# A nanobody against a TfoX C-terminal domain

The target was a bacterial TfoX C-terminal domain-containing protein: MRDKSAHLGSCIEKETAMLNIGPTSRTWLAEVGIATVEDLRRAGVVTVWRMVKERQPKATLNLLWGLEGAATGRDWRAIDTARKAELKQAALRM

The starting nanobody, numbered sequentially along its chain, was: DVQLVESGGGLVQPGGSLRLSCAASESLANIGAVAWYRQGPGEQRELVAVIIFNGVTSYADSVKGRFTISRDNAKNMVYLLMSNLRPEDTAVYYCNRDSSSPWGQGTQVTVSS

Here is the predicted structure of the unmutated complex.
Amino acid sequence: MRDKSAHLGSCIEKETAMLNIGPTSRTWLAEVGIATVEDLRRAGVVTVWRMVKERQPKATLNLLWGLEGAATGRDWRAIDTARKAELKQAALRM
Amino acid sequence: DVQLVESGGGLVQPGGSLRLSCAASESLANIGAVAWYRQGPGEQRELVAVIIFNGVTSYADSVKGRFTISRDNAKNMVYLLMSNLRPEDTAVYYCNRDSSSPWGQGTQVTVSS
């Protein structure tokens, strides 16, 4: 399986499309004012997920994994189980 | 090392209003999120309200419609305006960055029936 990071042909593509984040989720992020990876990093992954979840009940933990991957430049499937547990606890403890 | 200092607590009657202040030790523009938390007697600390750098806010269900979080970057201040206060709002209130920063002293709010 090819490493998608090897296709870093344009930083613009990563900033506008956000790695791991599809069109529906980008619309939800726009509703809370998050347009770029830098916006996401600045606000915090857990905070952003929670703000989206509050407005969009259909948002799931899969979005949380996607946001973490986008913020760290990694495929969401590369996030290990321990890190997922930490994120889940932070997100749901609210 | 960013420090956030809470103030503005006090004794207030049910139905009353109070504004809490959170003073930042460095430029608030460089802080991505600021939140108010509270801890009532014998309870765990709970999130009350969040404001992020772009002004978007989020509230706990128990305070929606009664509390308003706001920020003033020029003054390096975050505020929590609490209206229509109830006895169950009695708690020590803390402001903090998103989640794992050290907690301050907090400011006591007491709503006396």
């Amino acid at each position: 399986m090819r490493d998608k990071s090897a296709h870093l042909g344009s930083c613009i593509e990563k900033e506008t499309a956000m790695l791991n984040i599809g069109p529906t989720s980008r619309t939800w992020l726009a509703e809370v004012g998050i347009a770029t990876v830098e916006d996401l990093r600045r606000a915090g992954v857990v905070t952003v997920w929670r703000m989206v979840k509050e407005r969009q009940p259909k948002a799931t933990l899969n979005l949380l994994w996607g946001l973490e991957g986008a913020a760290t430049g990694r495929d969401w499937r590369a996030i290990d189980t321990a890190r997922k547990a930490e994120l889940k606890q932070a997100a749901l403890r609210m | 090392d960013v420090q956030l200092v809470e103030s503005g607590g006090g004794l207030v009657q049910p139905g009353g209003s109070l504004r809490l202040s959170c003073a930042a030790s460095e430029s608030l523009a460089n802080i991505g999120a600021v939140a108010w938390y509270r801890q009532g007697p014998g309870e765990q600390r709970e999130l009350v309200a969040v404001i992020i750098f772009n002004g978007v806010t989020s509230y706990a269900d128990s305070v929606k419609g009664r509390f308003t979080i706001s920020r003033d970057n020029a003054k390096n201040m975050v505020y929590l305006l609490m209206s229509n206060l109830r006895p169950e709002d009695t708690a020590v209130y803390y402001c903090n960055r998103d989640s794992s920063s050290p907690w301050g002293q907090g400011t006591q709010v007491t709503v006396s029936s």

None of these binders was made or tested, so all structures and binding effects are predictions.

## CDR2 and the neighboring loops

Step 1, I52L+F53V, was predicted to be very harmful. In the starting template, CDR2's Ile52 lay against target Ala43 and Met51, while Phe53 covered target Ile34, Asp39, Arg42 and Ala43. The variant could not be placed reliably, perhaps because valine cannot span a ring's footprint.

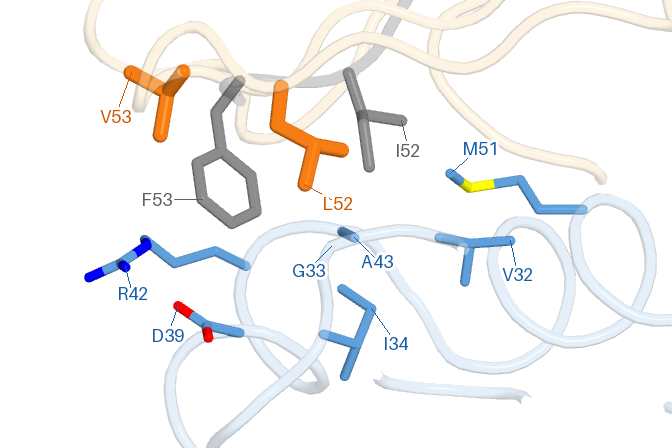
I52L+F53V near target Asp39, Arg42, Ala43 and Met51, with old side chains gray, new ones orange and target residues blue. The close-ups each come from a single predicted structure, whose polar contacts are dashed; the text follows the consensus of the predictions, so the two can differ.

Step 2, A29S+S99Q, came out ahead in the prediction and became the template. In CDR1, Ser29 kept alanine's backbone hydrogen bond to target Arg42. In CDR3, Ser99 had lacked a steady contact, and the longer glutamine just reached target Val46. These small changes hardly explained the gain.

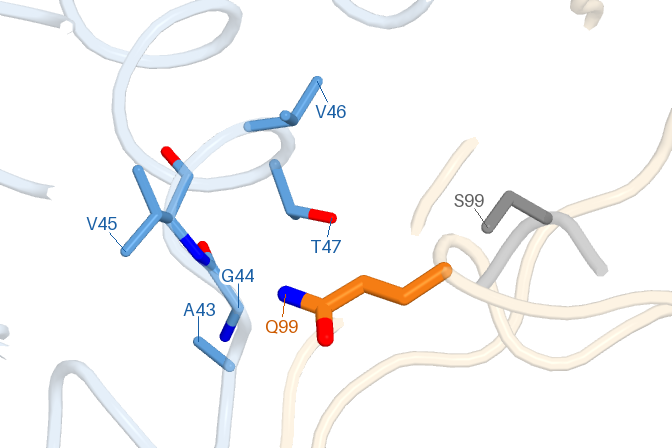
S99Q beside target Val45, Val46 and Thr47.

Step 3, N54F+Q99M, underperformed badly in silico, leaving no trustworthy pose. The binder's Asn54 had hydrogen-bonded to the backbone of target Val32 and Gly33, which a phenylalanine side chain cannot do. That seemed a likelier cause than replacing the lightly engaged Gln99.

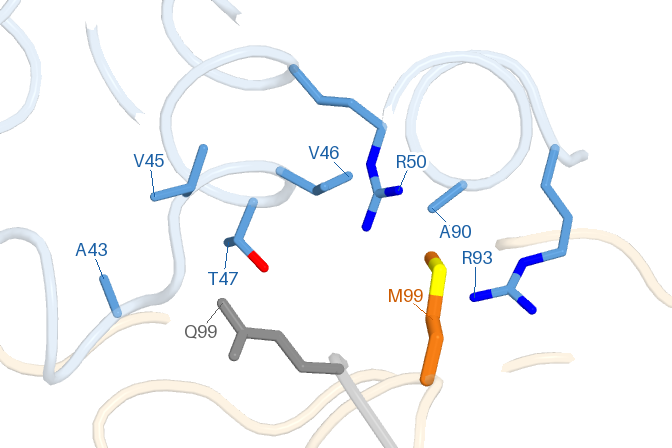
Q99M, laid onto the earlier design's pose, near target Val46, Thr47 and Arg93.

## The target helix around Met51

Step 4, V50I+S58V, was predicted to be beneficial and became the template. In CDR2, Val50 had only grazed target Thr47, whereas Ile50 rested against target Arg50 and Met51. Val58 traded serine's hydrogen bond to target Glu54 for packing against that residue and Met51. Burying the methionine and the aliphatic stems of its charged neighbors plausibly helped.

The pose also shifted. Framework Lys64 lost its salt bridge to target Glu54, and framework Asp61 gained a backbone hydrogen bond to it, despite their like charges.

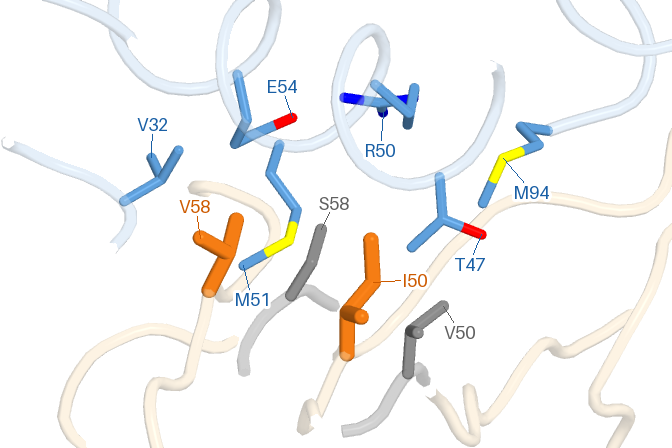
V50I+S58V beside target Thr47, Arg50, Met51 and Glu54.

## Position 53 and its surroundings

With step 5, F53Q+Q99Y, the binder was far less likely to bind, by the model. Its Gln99 had by now settled against target Ala90 and Met94, with a backbone hydrogen bond to Arg93, and tyrosine still engaged the last two. Gln53, however, merely brushed the patch that phenylalanine had covered, suggesting that the missing ring mattered. The binder's Asp61 also lost its hydrogen bond.

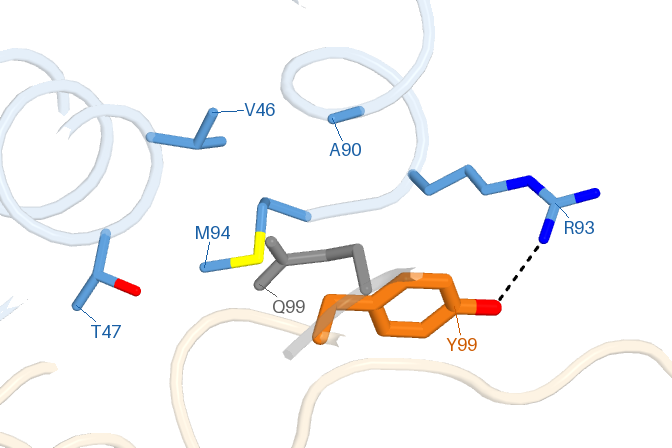
Q99Y beside target Ala90, Arg93 and Met94.

Step 6, I50L+F53W, came out far behind in the prediction. Tryptophan kept the ring's contacts and added target Ile34, but Leu50 left target Arg50 and Met51 for Thr47. As the pose shifted, framework Tyr37 and Leu47 lost target Met94 and Arg50, respectively. Shape apparently mattered as well as hydrophobicity.

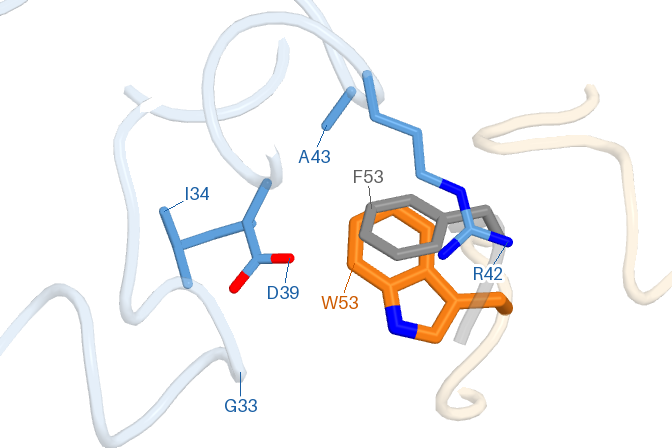
F53W beside target Ile34, Asp39, Arg42 and Ala43.

Step 7, A33I+I50P, was predicted to be strongly deleterious, and no dependable complex emerged. CDR1's Ala33 had sat against target Thr47, where isoleucine may have been too bulky. Proline removed the binder's Ile50 side chain and could also have distorted its strand.

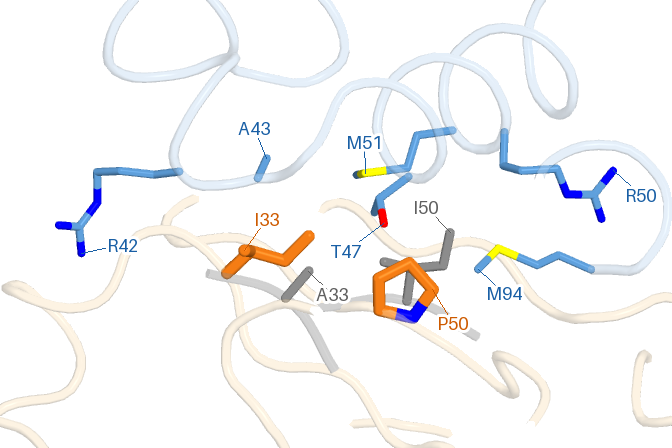
A33I+I50P near target Thr47, Arg50 and Met51.

Step 8, S29L+F53D, heavily underperformed in silico, with the binder's placement uncertain. Its Ser29 had bonded to target Arg42 through the backbone, so leucine's effect was unclear. Aspartate removed the Phe53 ring and presumably brought a negative charge close to target Asp39.

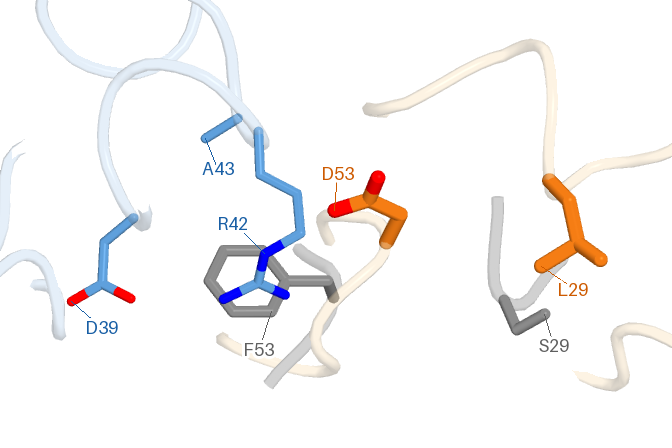
S29L+F53D near target Asp39, Arg42 and Ala43.

## The far side of CDR2

Step 9, V56Q+R97D, was predicted to be harmful. The binder's Gln56 kept valine's contact with target Val32 and added Gly33, while CDR3's Asp97 skimmed target Thr47 as arginine had. New hydrogen bonds formed elsewhere, but Asp61 lost its bond to target Glu54 and Gln99 slipped off target Met94. The local contacts offered no clear explanation.

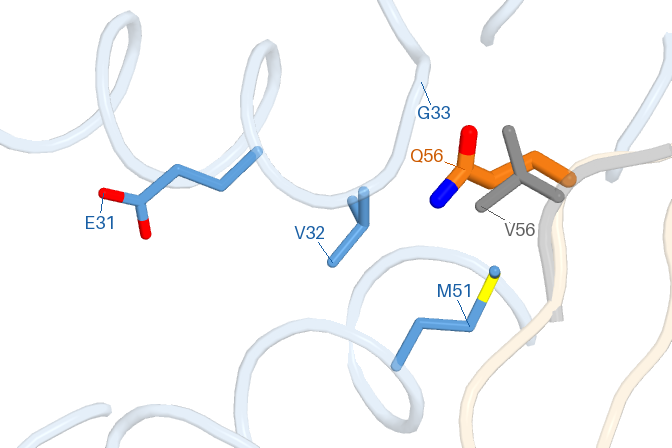
V56Q beside target Val32 and Gly33.

Step 10, F53Q+V58L, left the design much less likely to bind, by the model. The binder's Gln53 hydrogen-bonded to the backbone of target Asp39 and leaned on Arg42, but gave up Ala43. Leu58 held target Met51 and lost Glu54, while Ile50 came off target Arg50. One new polar contact seemed a poor exchange for that packing.

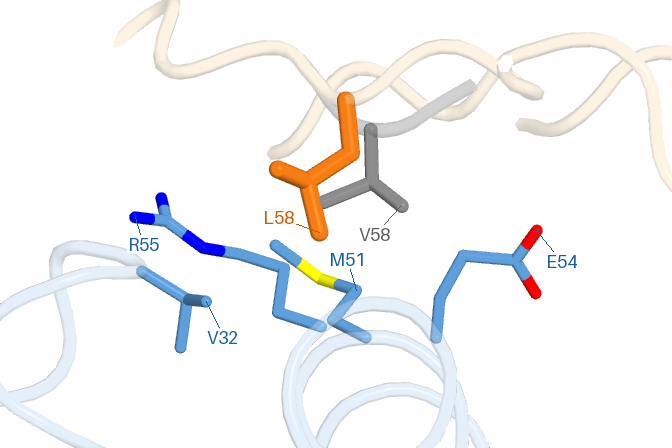
V58L beside target Met51, Glu54 and Arg55.

Step 11, F53W+V56E, fell well behind in the prediction. Tryptophan again added target Ile34, and the binder's Glu56 stayed against target Val32 while forming a salt bridge with Arg55. Asp61 lost its hydrogen bond to target Glu54, though, hinting that the larger side chains had nudged the binder out of register.

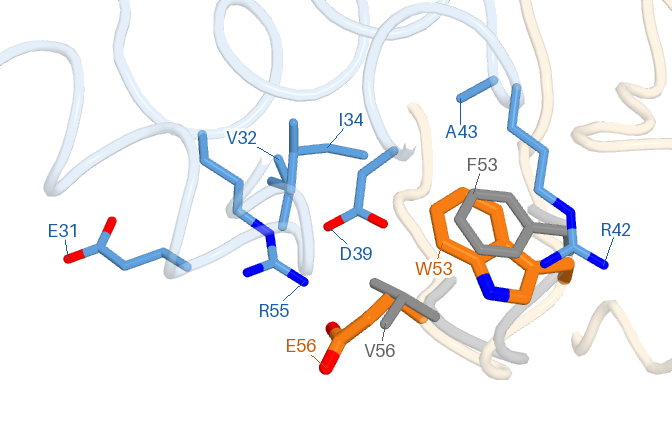
F53W+V56E beside target Val32, Ile34, Arg42 and Arg55.

Step 12, V56A+Y59H, outperformed the template in silico and replaced it. Where the binder's Val56 had pressed on target Val32, alanine only lightly touched Val32, Gly33 and Met51. His59 grazed target Glu54, as tyrosine had. Val58 now reached target Arg55 too, so trimming bulk may have let CDR2 settle more snugly, though neither swap was tried alone.

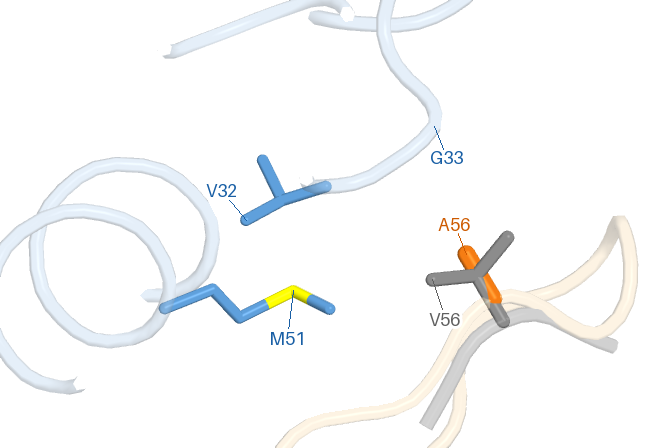
V56A beside target Val32, Gly33 and Met51.

## Where CDR1 and CDR2 meet the target helices

Step 13, I50D+V58A, was predicted to be highly deleterious. The binder's Asp50 formed a salt bridge with target Arg50 but abandoned Met51, and Ala58 kept only Met51 of valine's partners. Tyr37 lost target Met94, and Asp61 its hydrogen bond. Charge pairing apparently could not replace the nonpolar cover.

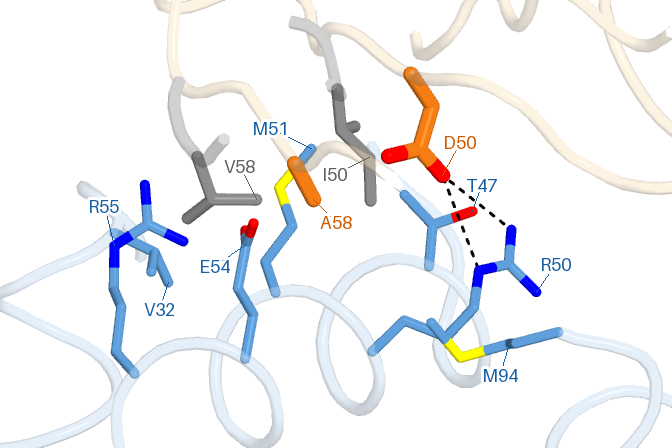
I50D+V58A beside target Arg50, Met51, Glu54 and Arg55.

For step 14, A33E+V58T, the prediction put the variant far behind. The binder's Ala33 had been just within reach of target Ala43 and Thr47, and glutamate pressed against Thr47 with no salt bridge to offset its charge. Thr58, shaped like valine but more polar, kept target Met51 and Glu54 but lost Arg55. Asp61's hydrogen bond vanished again, and either swap could have been responsible.

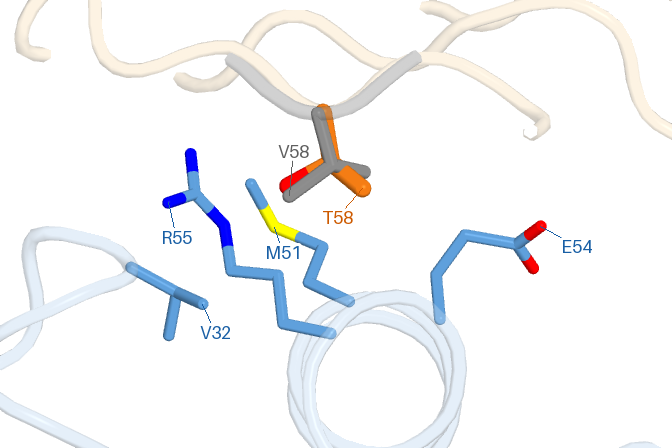
V58T beside target Met51, Glu54 and Arg55.

Step 15, G32E+A56V, was predicted to be severely harmful. CDR1's Gly32 had only skirted target Arg42 and Ala43. Glutamate formed a salt bridge with that arginine, but the binder's Ser29 lost its backbone hydrogen bond to it. Val56 regained its hold on target Val32. Since earlier templates had carried that valine, suspicion fell mainly on the glutamate.

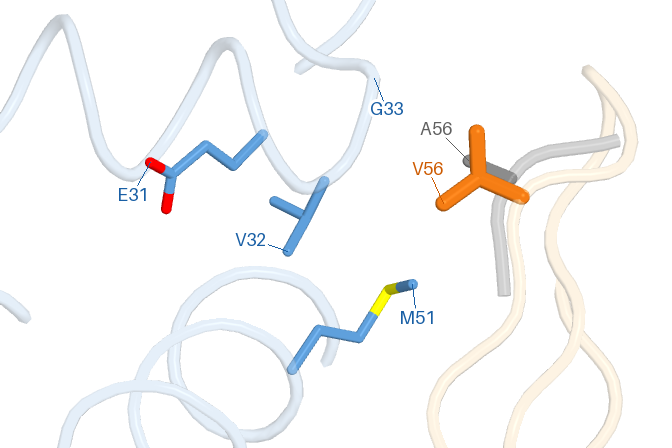
A56V beside target Val32, Gly33 and Met51.

Step 16, A33V+F53M, greatly underperformed in silico and yielded no credible pose. Valine may have crowded the space beside target Ala43 and Thr47, and flexible methionine may have been a poor substitute for the binder's flat Phe53 ring.

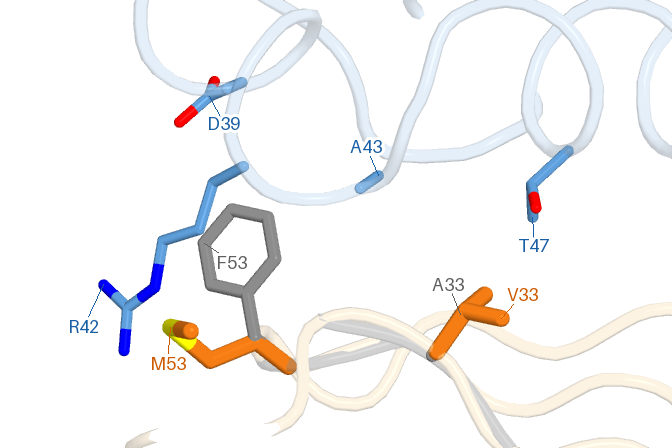
A33V+F53M, laid onto the earlier design's pose, near target Asp39, Arg42, Ala43 and Thr47.

## The whole interface

The best design was the template from step 12, carrying A29S+V50I+V56A+S58V+Y59H+S99Q. It came out far ahead of the start in the prediction, with a confidently modelled interface.

Its sequence was: DVQLVESGGGLVQPGGSLRLSCAASESLSNIGAVAWYRQGPGEQRELVAIIIFNGATVHADSVKGRFTISRDNAKNMVYLLMSNLRPEDTAVYYCNRDQSSPWGQGTQVTVSS

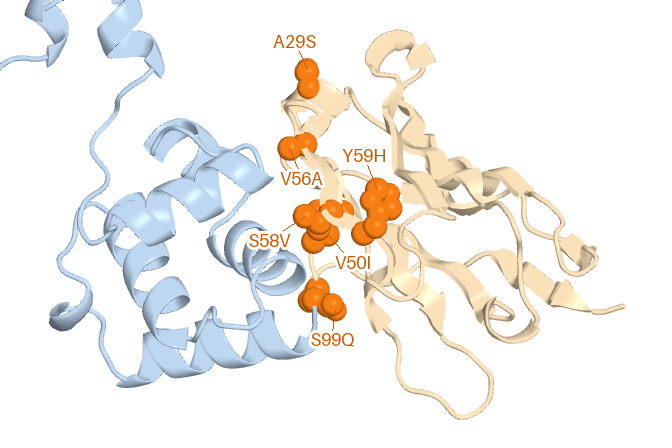
The final complex, with the target pale blue, the binder pale orange and side chains that differ from the start as orange spheres.

The predictions favored a largely hydrophobic CDR2, with beta-branched Ile50, Ile52 and Val58 gathered around target Met51, and Phe53 across target Asp39, Arg42 and Ala43. Every variant lacking that phenylalanine fared much worse, although each carried a second swap. Framework Leu47 and Tyr37 extended the packing to target Arg50 and Met94.

At the edges, the favored design used hydrogen bonds involving backbone: Ser29 to target Arg42, Asn54 to target Gly33, Asp61 to target Glu54, and Gln99 to target Arg93. Gln99 also lay against target Arg93 and Met94.

The predictions leaned toward small side chains at binder positions 32, 33 and 56, and against replacing Ile50 or Val58, even with close relatives. They also discouraged adding acids to pair with the target's arginines, since all the variants that made such a salt bridge came out far behind.